The bacterial large ribosomal subunit protein bL21 poses a problem of mixed chemistry. The site considered here, built from strands and loops, sets greasy side chains beside polar and charged ones. A binder must cover the former without burying the latter unpartnered.

Target sequence: MYAIIEAGGKQHRVTEGERLRIDLRKDLKKGDKVDFDRVLMVGGDNFKVGAPLVEGAVVNAVVTDMGKDGEGVRGEKIRVYKKIRRHGYEKNRGHRQRYTEVRIEKISG

Starting nanobody (VHH): QVQLVESGGGLVQPGRSLRLSCAASGYTVEDYLNAWYRQAPGKQRELVASIFDEETIEYADSVKGRFTISRDNGKNTVYLQMNSLKPEDTAVYYCNVPLMDYWGQGTQVTVSS

In silico complex, binder last:
């Protein structure tokens, strides 16, 4: 059983017990419960696709890592190559996306 | 702005194949859940297939083993390969992006002798 969720403007395929990195949520601390209620699809034996959301579906998670001093977990440096290089390349120098890491506890729906 | 354009429908004999295309613009097919629906005359729209990625695909029971959903991310296009077509497959076929709630205009598939 899996779900497709929308979090932070991005779509994620998630399963119970997996770790997931979402865009940083500064309001959270390690151990906090997080519910994802923007469920687009619940896959498996009785799969459901939302229009746009699956009614009554929720994905429960727990924050596992907020990085040093709650500043978020650092990802790899991201370079936006060639498409914006001729007018915006300096703004990408040294950028690191910061994340909140969670563990998926339960998919209901 | 998002646009979805279906093509590839037509009149075919039972047992034949058709390939439907959904050309998308205004979003990146690779990043989103995409789906095909169909609506027969006097019936409600029904889900035919969905794709999130090549490992995350679902089919309605009525089309399993006969239809294949796929995508070409380079062309930003979603496909529905329909094999072993039956008269019961006669419908207008629509592509859809659930997160955005956008629908194409539809393409008619008619399976008849």
């Amino acid at each position: 059983m899996y779900a497709i969720i929308e979090a932070g403007g991005k779509q994620h395929r998630v399963t119970e017990g997996e770790r997931l990195r979402i865009d940083l949520r500064k309001d959270l601390k390690k151990g906090d419960k997080v519910d994802f209620d923007r469920v687009l699809m619940v896959g498996g034996d009785n799969f459901k696709v939302g229009a746009p959301l699956v009614e009554g579906a929720v994905v429960n998670a727990v924050v596992t890592d907020m990085g040093k001093d709650g500043e978020g977990v650092r990802g790899e440096k991201i370079r936006v190559y060639k498409k914006i290089r001729r007018h915006g390349y300096e703004k990408n120098r040294g950028h690191r996306q910061r994340y909140t890491e969670v563990r998926i506890e339960k998919i209901s729906g | 702005q998002v646009q979805l354009v279906e093509s590839g429908g037509g009149l075919v004999q039972p047992g034949r194949s058709l390939r439907l295309s959904c050309a998308a613009s205004g979003y990146t097919v690779e990043d989103y859940l995409n789906a095909w629906y169909r609506q027969a005359p006097g019936k409600q729209r029904e889900l035919v297939a969905s794709i999130f990625d090549e490992e995350t695909i679902e089919y309605a029971d009525s089309v399993k083993g006969r239809f294949t959903i796929s995508r070409d991310n380079g062309k930003n296009t979603v496909y529905l390969q329909m094999n072993s077509l039956k008269p019961e497959d006669t419908a207008v076929y629509y592509c859809n992006v659930p997160l955005m709630d956008y629908w194409g205009q539809g393409t008619q598939v008619t399976v008849s002798s």

All structures and outcomes here are computed, so each change in binding is a prediction and not a measurement. Numbering runs sequentially along each chain, without an antibody numbering scheme. Mutations are always in the binder, and each mutant is made from and compared with the incumbent, the best design so far.

## Mutant 1

Problem: What do p.Asp31Met in CDR1 and p.Ser50Gly in CDR2 do together?

Solution: Predicted binding is weaker, and the starting design stays. Asp31 only grazes target Gln11, whereas Met31 hydrogen-bonds to it through the backbone. Ser50 brushes target Met41 and Val49; Gly50 brushes target Phe47 instead. Binder Tyr37 gains a hydrogen bond to the backbone of target Val49, so the contacts do not explain the loss.

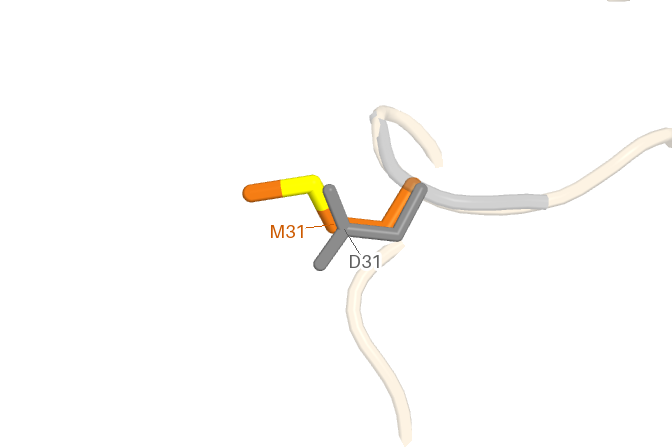
The p.Asp31Met site, with no target residue near enough to draw; close-ups show old side chains gray, new ones orange and target residues blue. Dashes in these pictures mark polar contacts in a single prediction; the text counts only contacts that most of the models share.

## Mutant 2

Problem: How does p.Ser50Glu fare with p.Pro98Thr in CDR3?

Solution: It is far inferior by the score and is dropped. No reliable pose emerges. Ser50 lies near target Met41 and Val49, and Pro98 rests on that valine, so added charge and polarity may suit this greasy patch poorly.

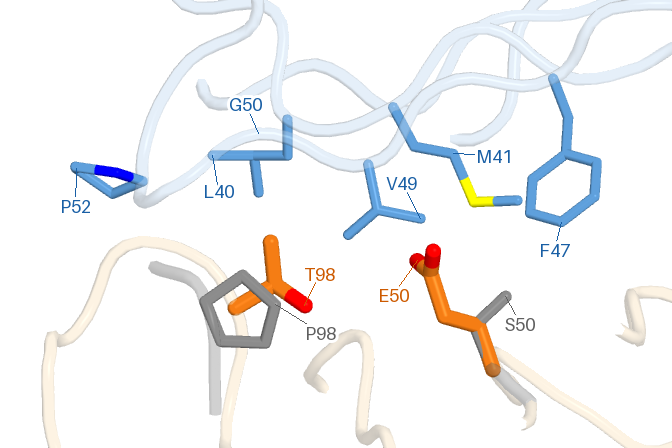
Mutations p.Ser50Glu and p.Pro98Thr, laid onto the earlier pose, with target Met41, Phe47 and Val49.

## Mutant 3

Problem: What follows from p.Thr56Asp and p.Glu58Trp, both in CDR2?

Solution: The modelled interface deteriorates sharply, and the incumbent stands. Thr56 touches target Tyr2 and hydrogen-bonds to target Arg13. Glu58 lies against target Met41 and Phe47, hydrogen-bonding to target Tyr2 and the Gly44 backbone. The mutant cannot be placed confidently; tryptophan's bulk is one possible cause.

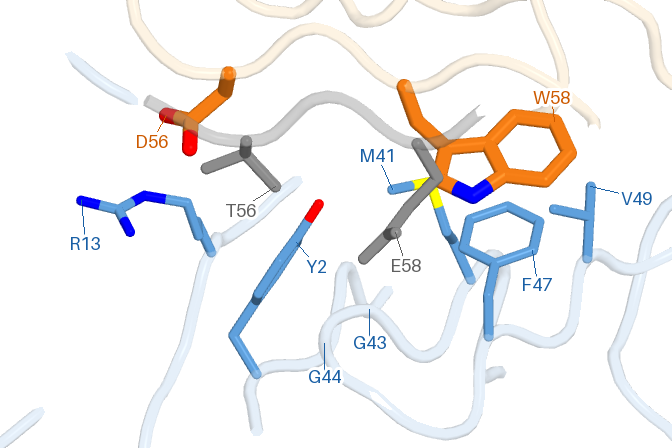
Mutations p.Thr56Asp and p.Glu58Trp with target Tyr2, Arg13, Met41 and Phe47.

## Mutant 4

Problem: Does p.Tyr32His, a smaller ring in CDR1, matter?

Solution: The mutant is predicted to bind better and becomes the incumbent. Both rings lie against target Gln11, so the contacts leave the gain unexplained.

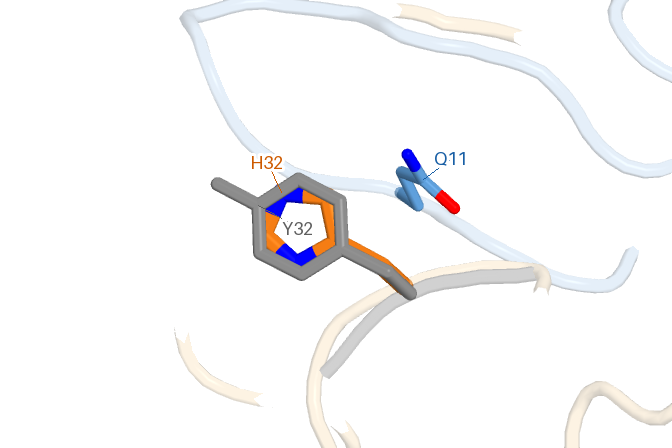
Mutation p.Tyr32His beside target Gln11.

## Mutant 5

Problem: What is the effect of p.Phe52Asn in CDR2?

Solution: Predicted binding is far weaker, and the mutation is discarded. Phe52 spans target Ile4, Gln11, His12 and Arg13, whereas Asn52 yields no trustworthy pose. A small amide probably cannot replace the ring's broad nonpolar face.

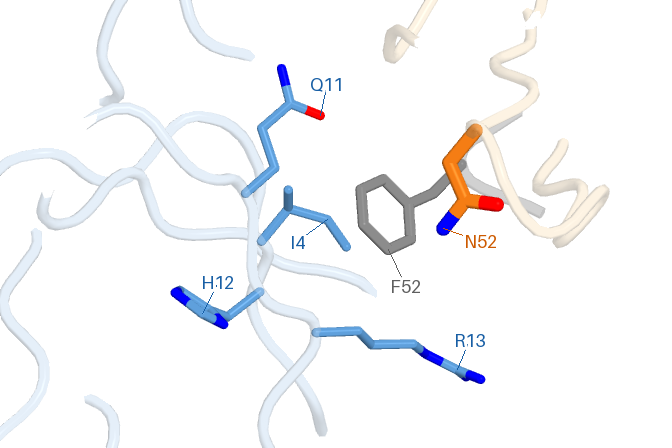
Mutation p.Phe52Asn with target Ile4, Gln11, His12 and Arg13.

## Mutant 6

Problem: What happens in CDR1 with p.His32Tyr and p.Asn34His?

Solution: Predicted binding is about unchanged, so His32 and Asn34 stay. His32 sits against target Gln11, which Tyr32 now only skims, while binder Leu99 gains contact with it. Neither residue at position 34 touches the target steadily.

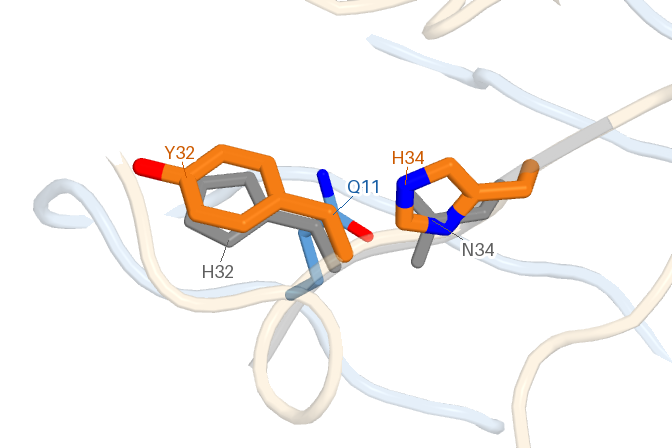
Mutations p.His32Tyr and p.Asn34His near target Gln11.

## Mutant 7

Problem: How does CDR3 respond to p.Pro98Tyr?

Solution: The mutant is inferior by the score and is set aside. Tyr98 keeps proline's contact with target Val49, adds target Leu40, Gly50 and Pro52, and makes a backbone hydrogen bond to target Gln11. The large ring may strain the loop, although the contacts alone do not show why it loses.

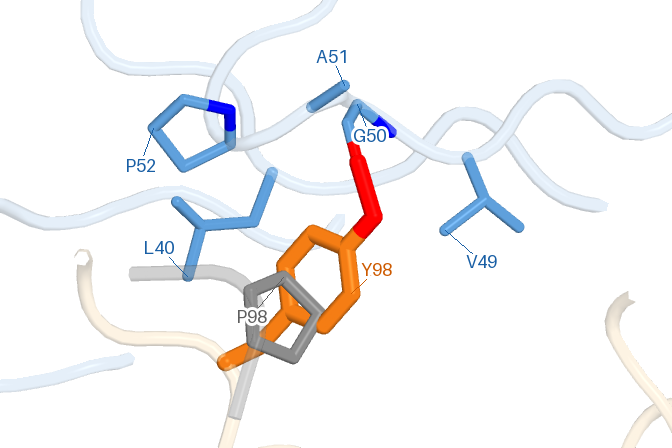
Mutation p.Pro98Tyr with target Leu40, Val49, Gly50 and Pro52.

## Mutant 8

Problem: What comes of p.Ile57Thr in CDR2 with p.Asp101Asn in CDR3?

Solution: The modelled interface improves, and both mutations are carried forward. Neither original residue has a steady target contact. Now Thr57 grazes target Tyr2, and Asn101 settles against target Pro52. A neutral amide may suit that nonpolar ring better than a carboxylate does, but neither mutation is tested alone.

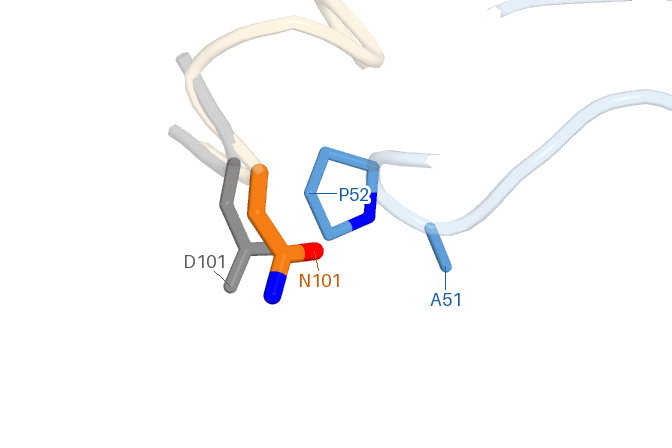
Mutation p.Asp101Asn beside target Ala51 and Pro52.

## Mutant 9

Problem: How do p.Thr56Asn and p.Glu58Tyr fare in CDR2?

Solution: This mutant is predicted to bind far worse and is rejected. No dependable pose remains to replace the hydrogen bonds from Thr56 to target Arg13 and from Glu58 to target Tyr2 and Gly44. As in mutant 3, losing threonine and adding a ring cannot be judged separately.

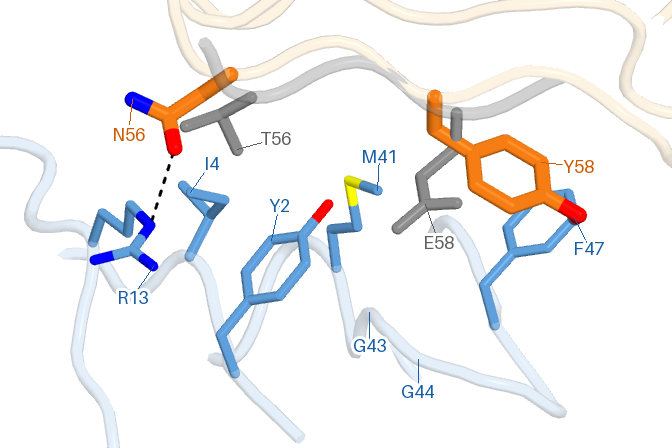
Mutations p.Thr56Asn and p.Glu58Tyr with target Tyr2, Arg13, Gly44 and Phe47.

## Mutant 10

Problem: What do p.Pro98Val and p.Leu99Met do to CDR3?

Solution: The score is about level, and the incumbent holds. Val98 extends proline's contact with target Val49 to target Pro52. Met99, similar to leucine in size and greasiness, meets the same target Glu6 and Leu40.

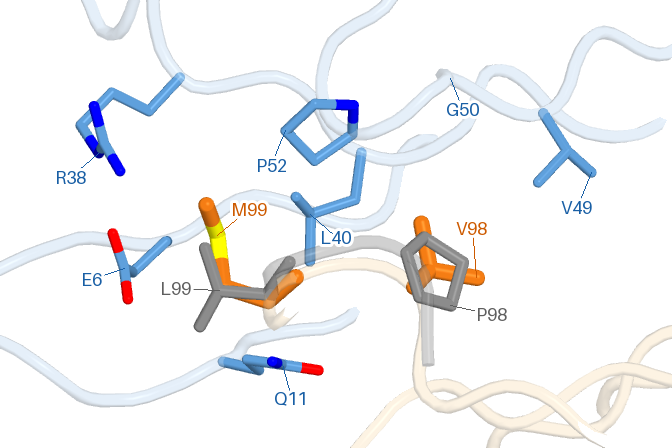
Mutations p.Pro98Val and p.Leu99Met with target Glu6, Leu40, Val49 and Pro52.

## Mutant 11

Problem: What results from p.Phe52Trp with p.Glu58Tyr?

Solution: Predicted binding is weaker, so neither is kept. Trp52 covers the same target residues as Phe52. Tyr58 lies on target Phe47 and Val49, giving up glutamate's hydrogen bonds and its contact with target Met41. Binder Leu47, Ser50 and Pro98 lose contacts while Leu33 and Leu99 gain some, suggesting that the added bulk shifts the fit.

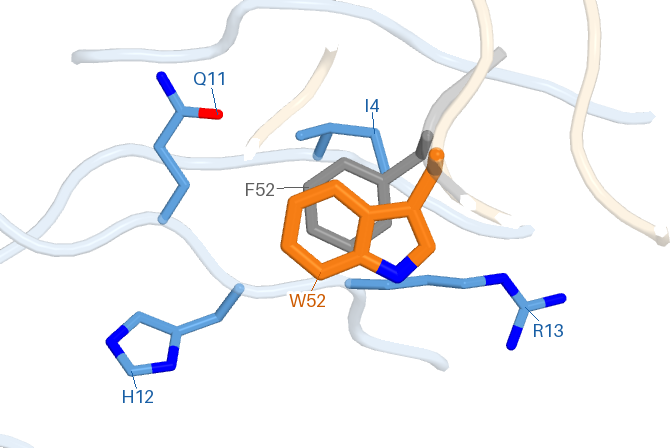
Mutation p.Phe52Trp with target Ile4, Gln11, His12 and Arg13.

## Mutant 12

Problem: How does p.Phe52Leu combine with p.Leu99His?

Solution: The modelled interface deteriorates greatly, and both are dropped. The pose is too uncertain to assign new contacts. The pair removes the ring over target Ile4 and Arg13 and puts a polar group where Leu99 meets target Glu6 and Leu40; either could be costly.

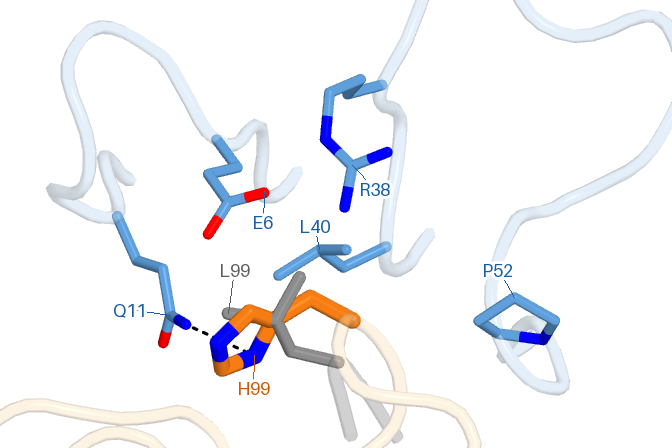
Mutation p.Leu99His with target Glu6, Gln11 and Leu40.

## Mutant 13

Problem: What does p.Phe52Leu do alone?

Solution: It is far inferior by the score, and Phe52 stays. Leu52 still reaches target Ile4 and Arg13 but loses target Gln11 and His12, and binder Ser50 parts from target Met41. Greasiness is apparently insufficient without a flat aromatic face.

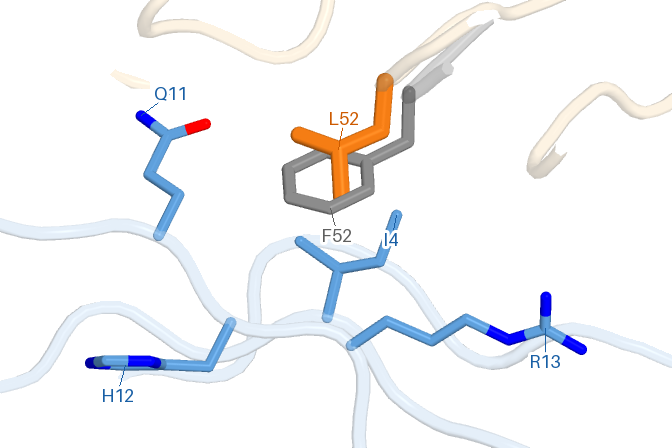
Mutation p.Phe52Leu with target Ile4, Gln11, His12 and Arg13.

## Mutant 14

Problem: What is the effect of p.Leu33Phe in CDR1?

Solution: The mutant is predicted to bind much worse and is discarded. Phe33 keeps the backbone hydrogen bond to target Gln11 and the contact with target Met41, but trades target Leu40 for Ile4 and Val49. Binder Ser50 and Pro98 lose their hold on target Met41 and Val49, respectively, so the ring probably crowds its neighbours.

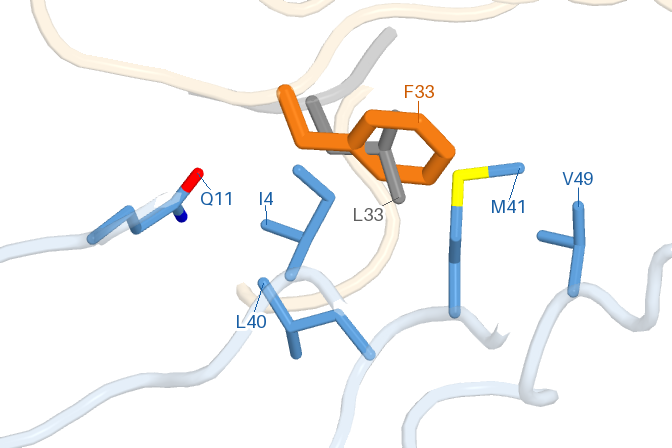
Mutation p.Leu33Phe with target Ile4, Gln11, Leu40, Met41 and Val49.

## Mutant 15

Problem: How does p.Pro98Val fare with p.Leu99Ala?

Solution: Predicted binding is stronger, making this the incumbent. Val98 reaches beyond target Val49 to Gly50 and Pro52. Ala99 keeps target Leu40 but leaves target Glu6, and binder Leu33 gains target Ile4. Mutant 10 differs only in having Met99, so alanine matters alongside Val98, perhaps by keeping a greasy chain away from the target's carboxylate.

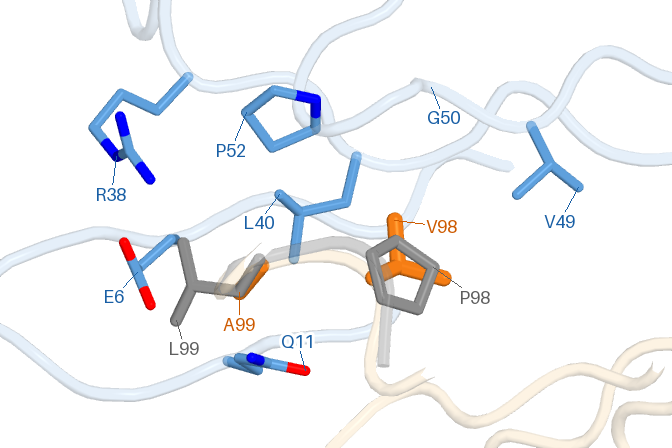
Mutations p.Pro98Val and p.Leu99Ala with target Glu6, Leu40, Val49, Gly50 and Pro52.

## Mutant 16

Problem: Does p.Tyr59Arg in CDR2 make a difference?

Solution: The modelled interface is about as good, and Tyr59 remains. Either side chain only brushes target Phe47, which may explain why a charge is tolerated. Binder Leu33 loses target Ile4 without evident cost.

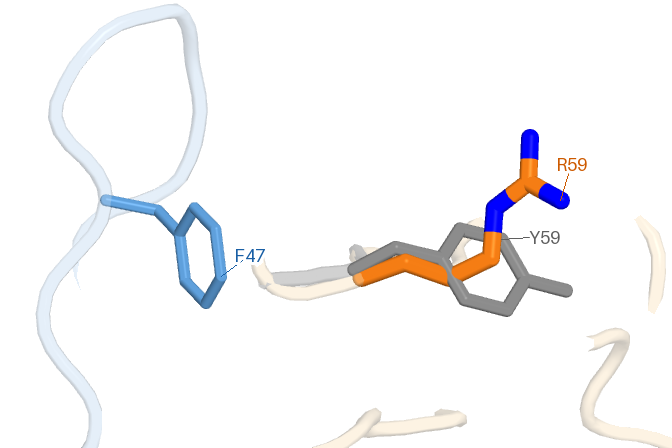
Mutation p.Tyr59Arg near target Phe47, with the old binder laid onto the new pose.

## Mutant 17

Problem: What do p.Ser50Val and p.Tyr59Ile bring?

Solution: The mutant is predicted to bind about equally well and is not adopted. Val50 adds target Val49 to serine's contact with target Met41, a reasonable nonpolar match with no net gain here. Ile59, like tyrosine, merely skims target Phe47.

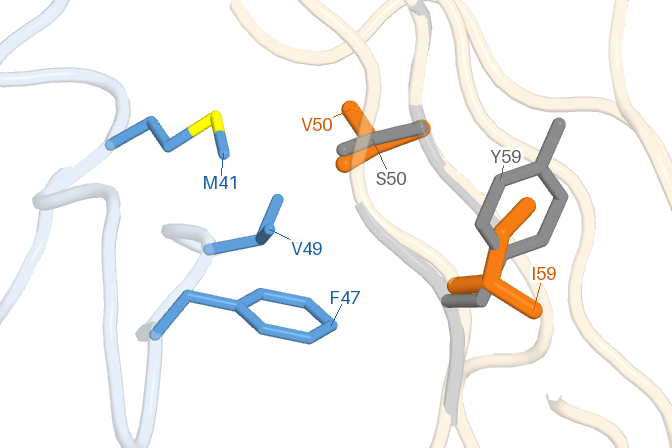
Mutations p.Ser50Val and p.Tyr59Ile with target Met41, Phe47 and Val49.

## Mutant 18

Problem: What follows from p.Glu58Ser?

Solution: Predicted binding hardly changes, and Glu58 is retained. Ser58 touches only target Phe47, giving up target Met41 and the hydrogen bonds to target Tyr2 and Gly44. Binder Ser50 also loses target Met41. Those bonds may barely repay the cost of stripping water from glutamate.

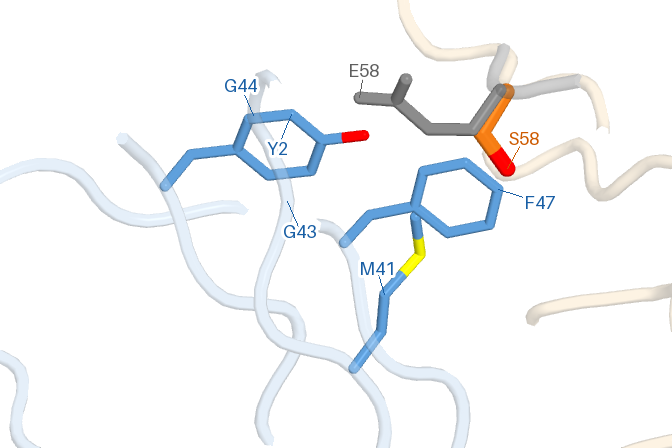
Mutation p.Glu58Ser with target Tyr2, Met41, Gly44 and Phe47.

## Mutant 19

Problem: How do p.Leu33Ile and p.Ala99Pro act together?

Solution: The modelled interface deteriorates, and the incumbent stays. Ile33 keeps leucine's contacts, and Pro99 adds target Pro52 to Leu40. Binder Val98 gains a backbone hydrogen bond to target Gln11 but loses target Val49, while binder Ser50 and Phe52 lose target Met41 and His12, respectively. Either isoleucine's branching or proline's rigidity could disturb the fit.

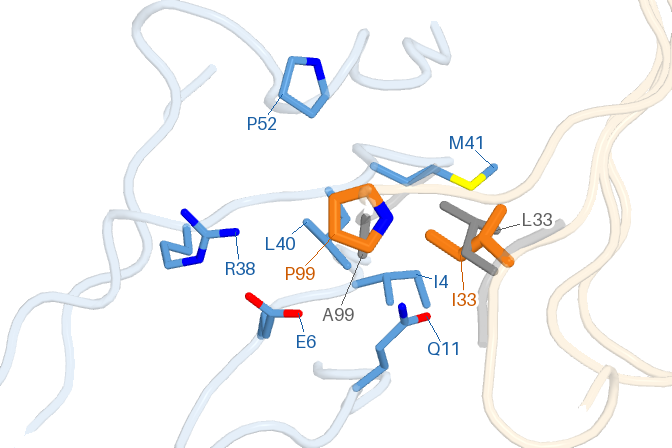
Mutations p.Leu33Ile and p.Ala99Pro with target Ile4, Gln11, Leu40, Met41 and Pro52.

## What this target wants

The best design is mutant 15, carrying p.Tyr32His, p.Ile57Thr, p.Pro98Val, p.Leu99Ala and p.Asp101Asn. It is far superior to the start by the score, and its interface is confidently predicted.

Final sequence: QVQLVESGGGLVQPGRSLRLSCAASGYTVEDHLNAWYRQAPGKQRELVASIFDEETTEYADSVKGRFTISRDNGKNTVYLQMNSLKPEDTAVYYCNVVAMNYWGQGTQVTVSS

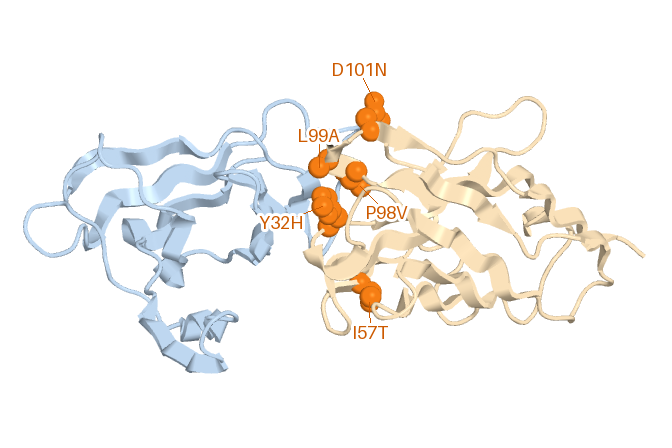
The final complex, with the target pale blue, the binder pale orange and side chains that differ from the start as orange spheres.

The predictions favor phenylalanine at binder position 52, across target Ile4, Gln11, His12 and Arg13. They also favor leucine at 33, against target Ile4, Leu40 and Met41, with its backbone bonded to target Gln11 and binder His32 alongside. In CDR3 they favor compact, uncharged residues: Val98 and Asn101 at the target's Val49 to Pro52 loop, and Ala99 on target Leu40.

Binder Leu47 covers target Phe47 and Val49, and Thr56 bonds to target Arg13, though neither is changed alone. Position 50 accepts serine or valine, position 58 accepts glutamate or serine, and position 59 is permissive.

The predictions argue against leucine or asparagine at 52 and against aromatic rings at 33 or 98. Rings at 58 and glutamate at 50 are also suspect, although they appear only in paired mutations.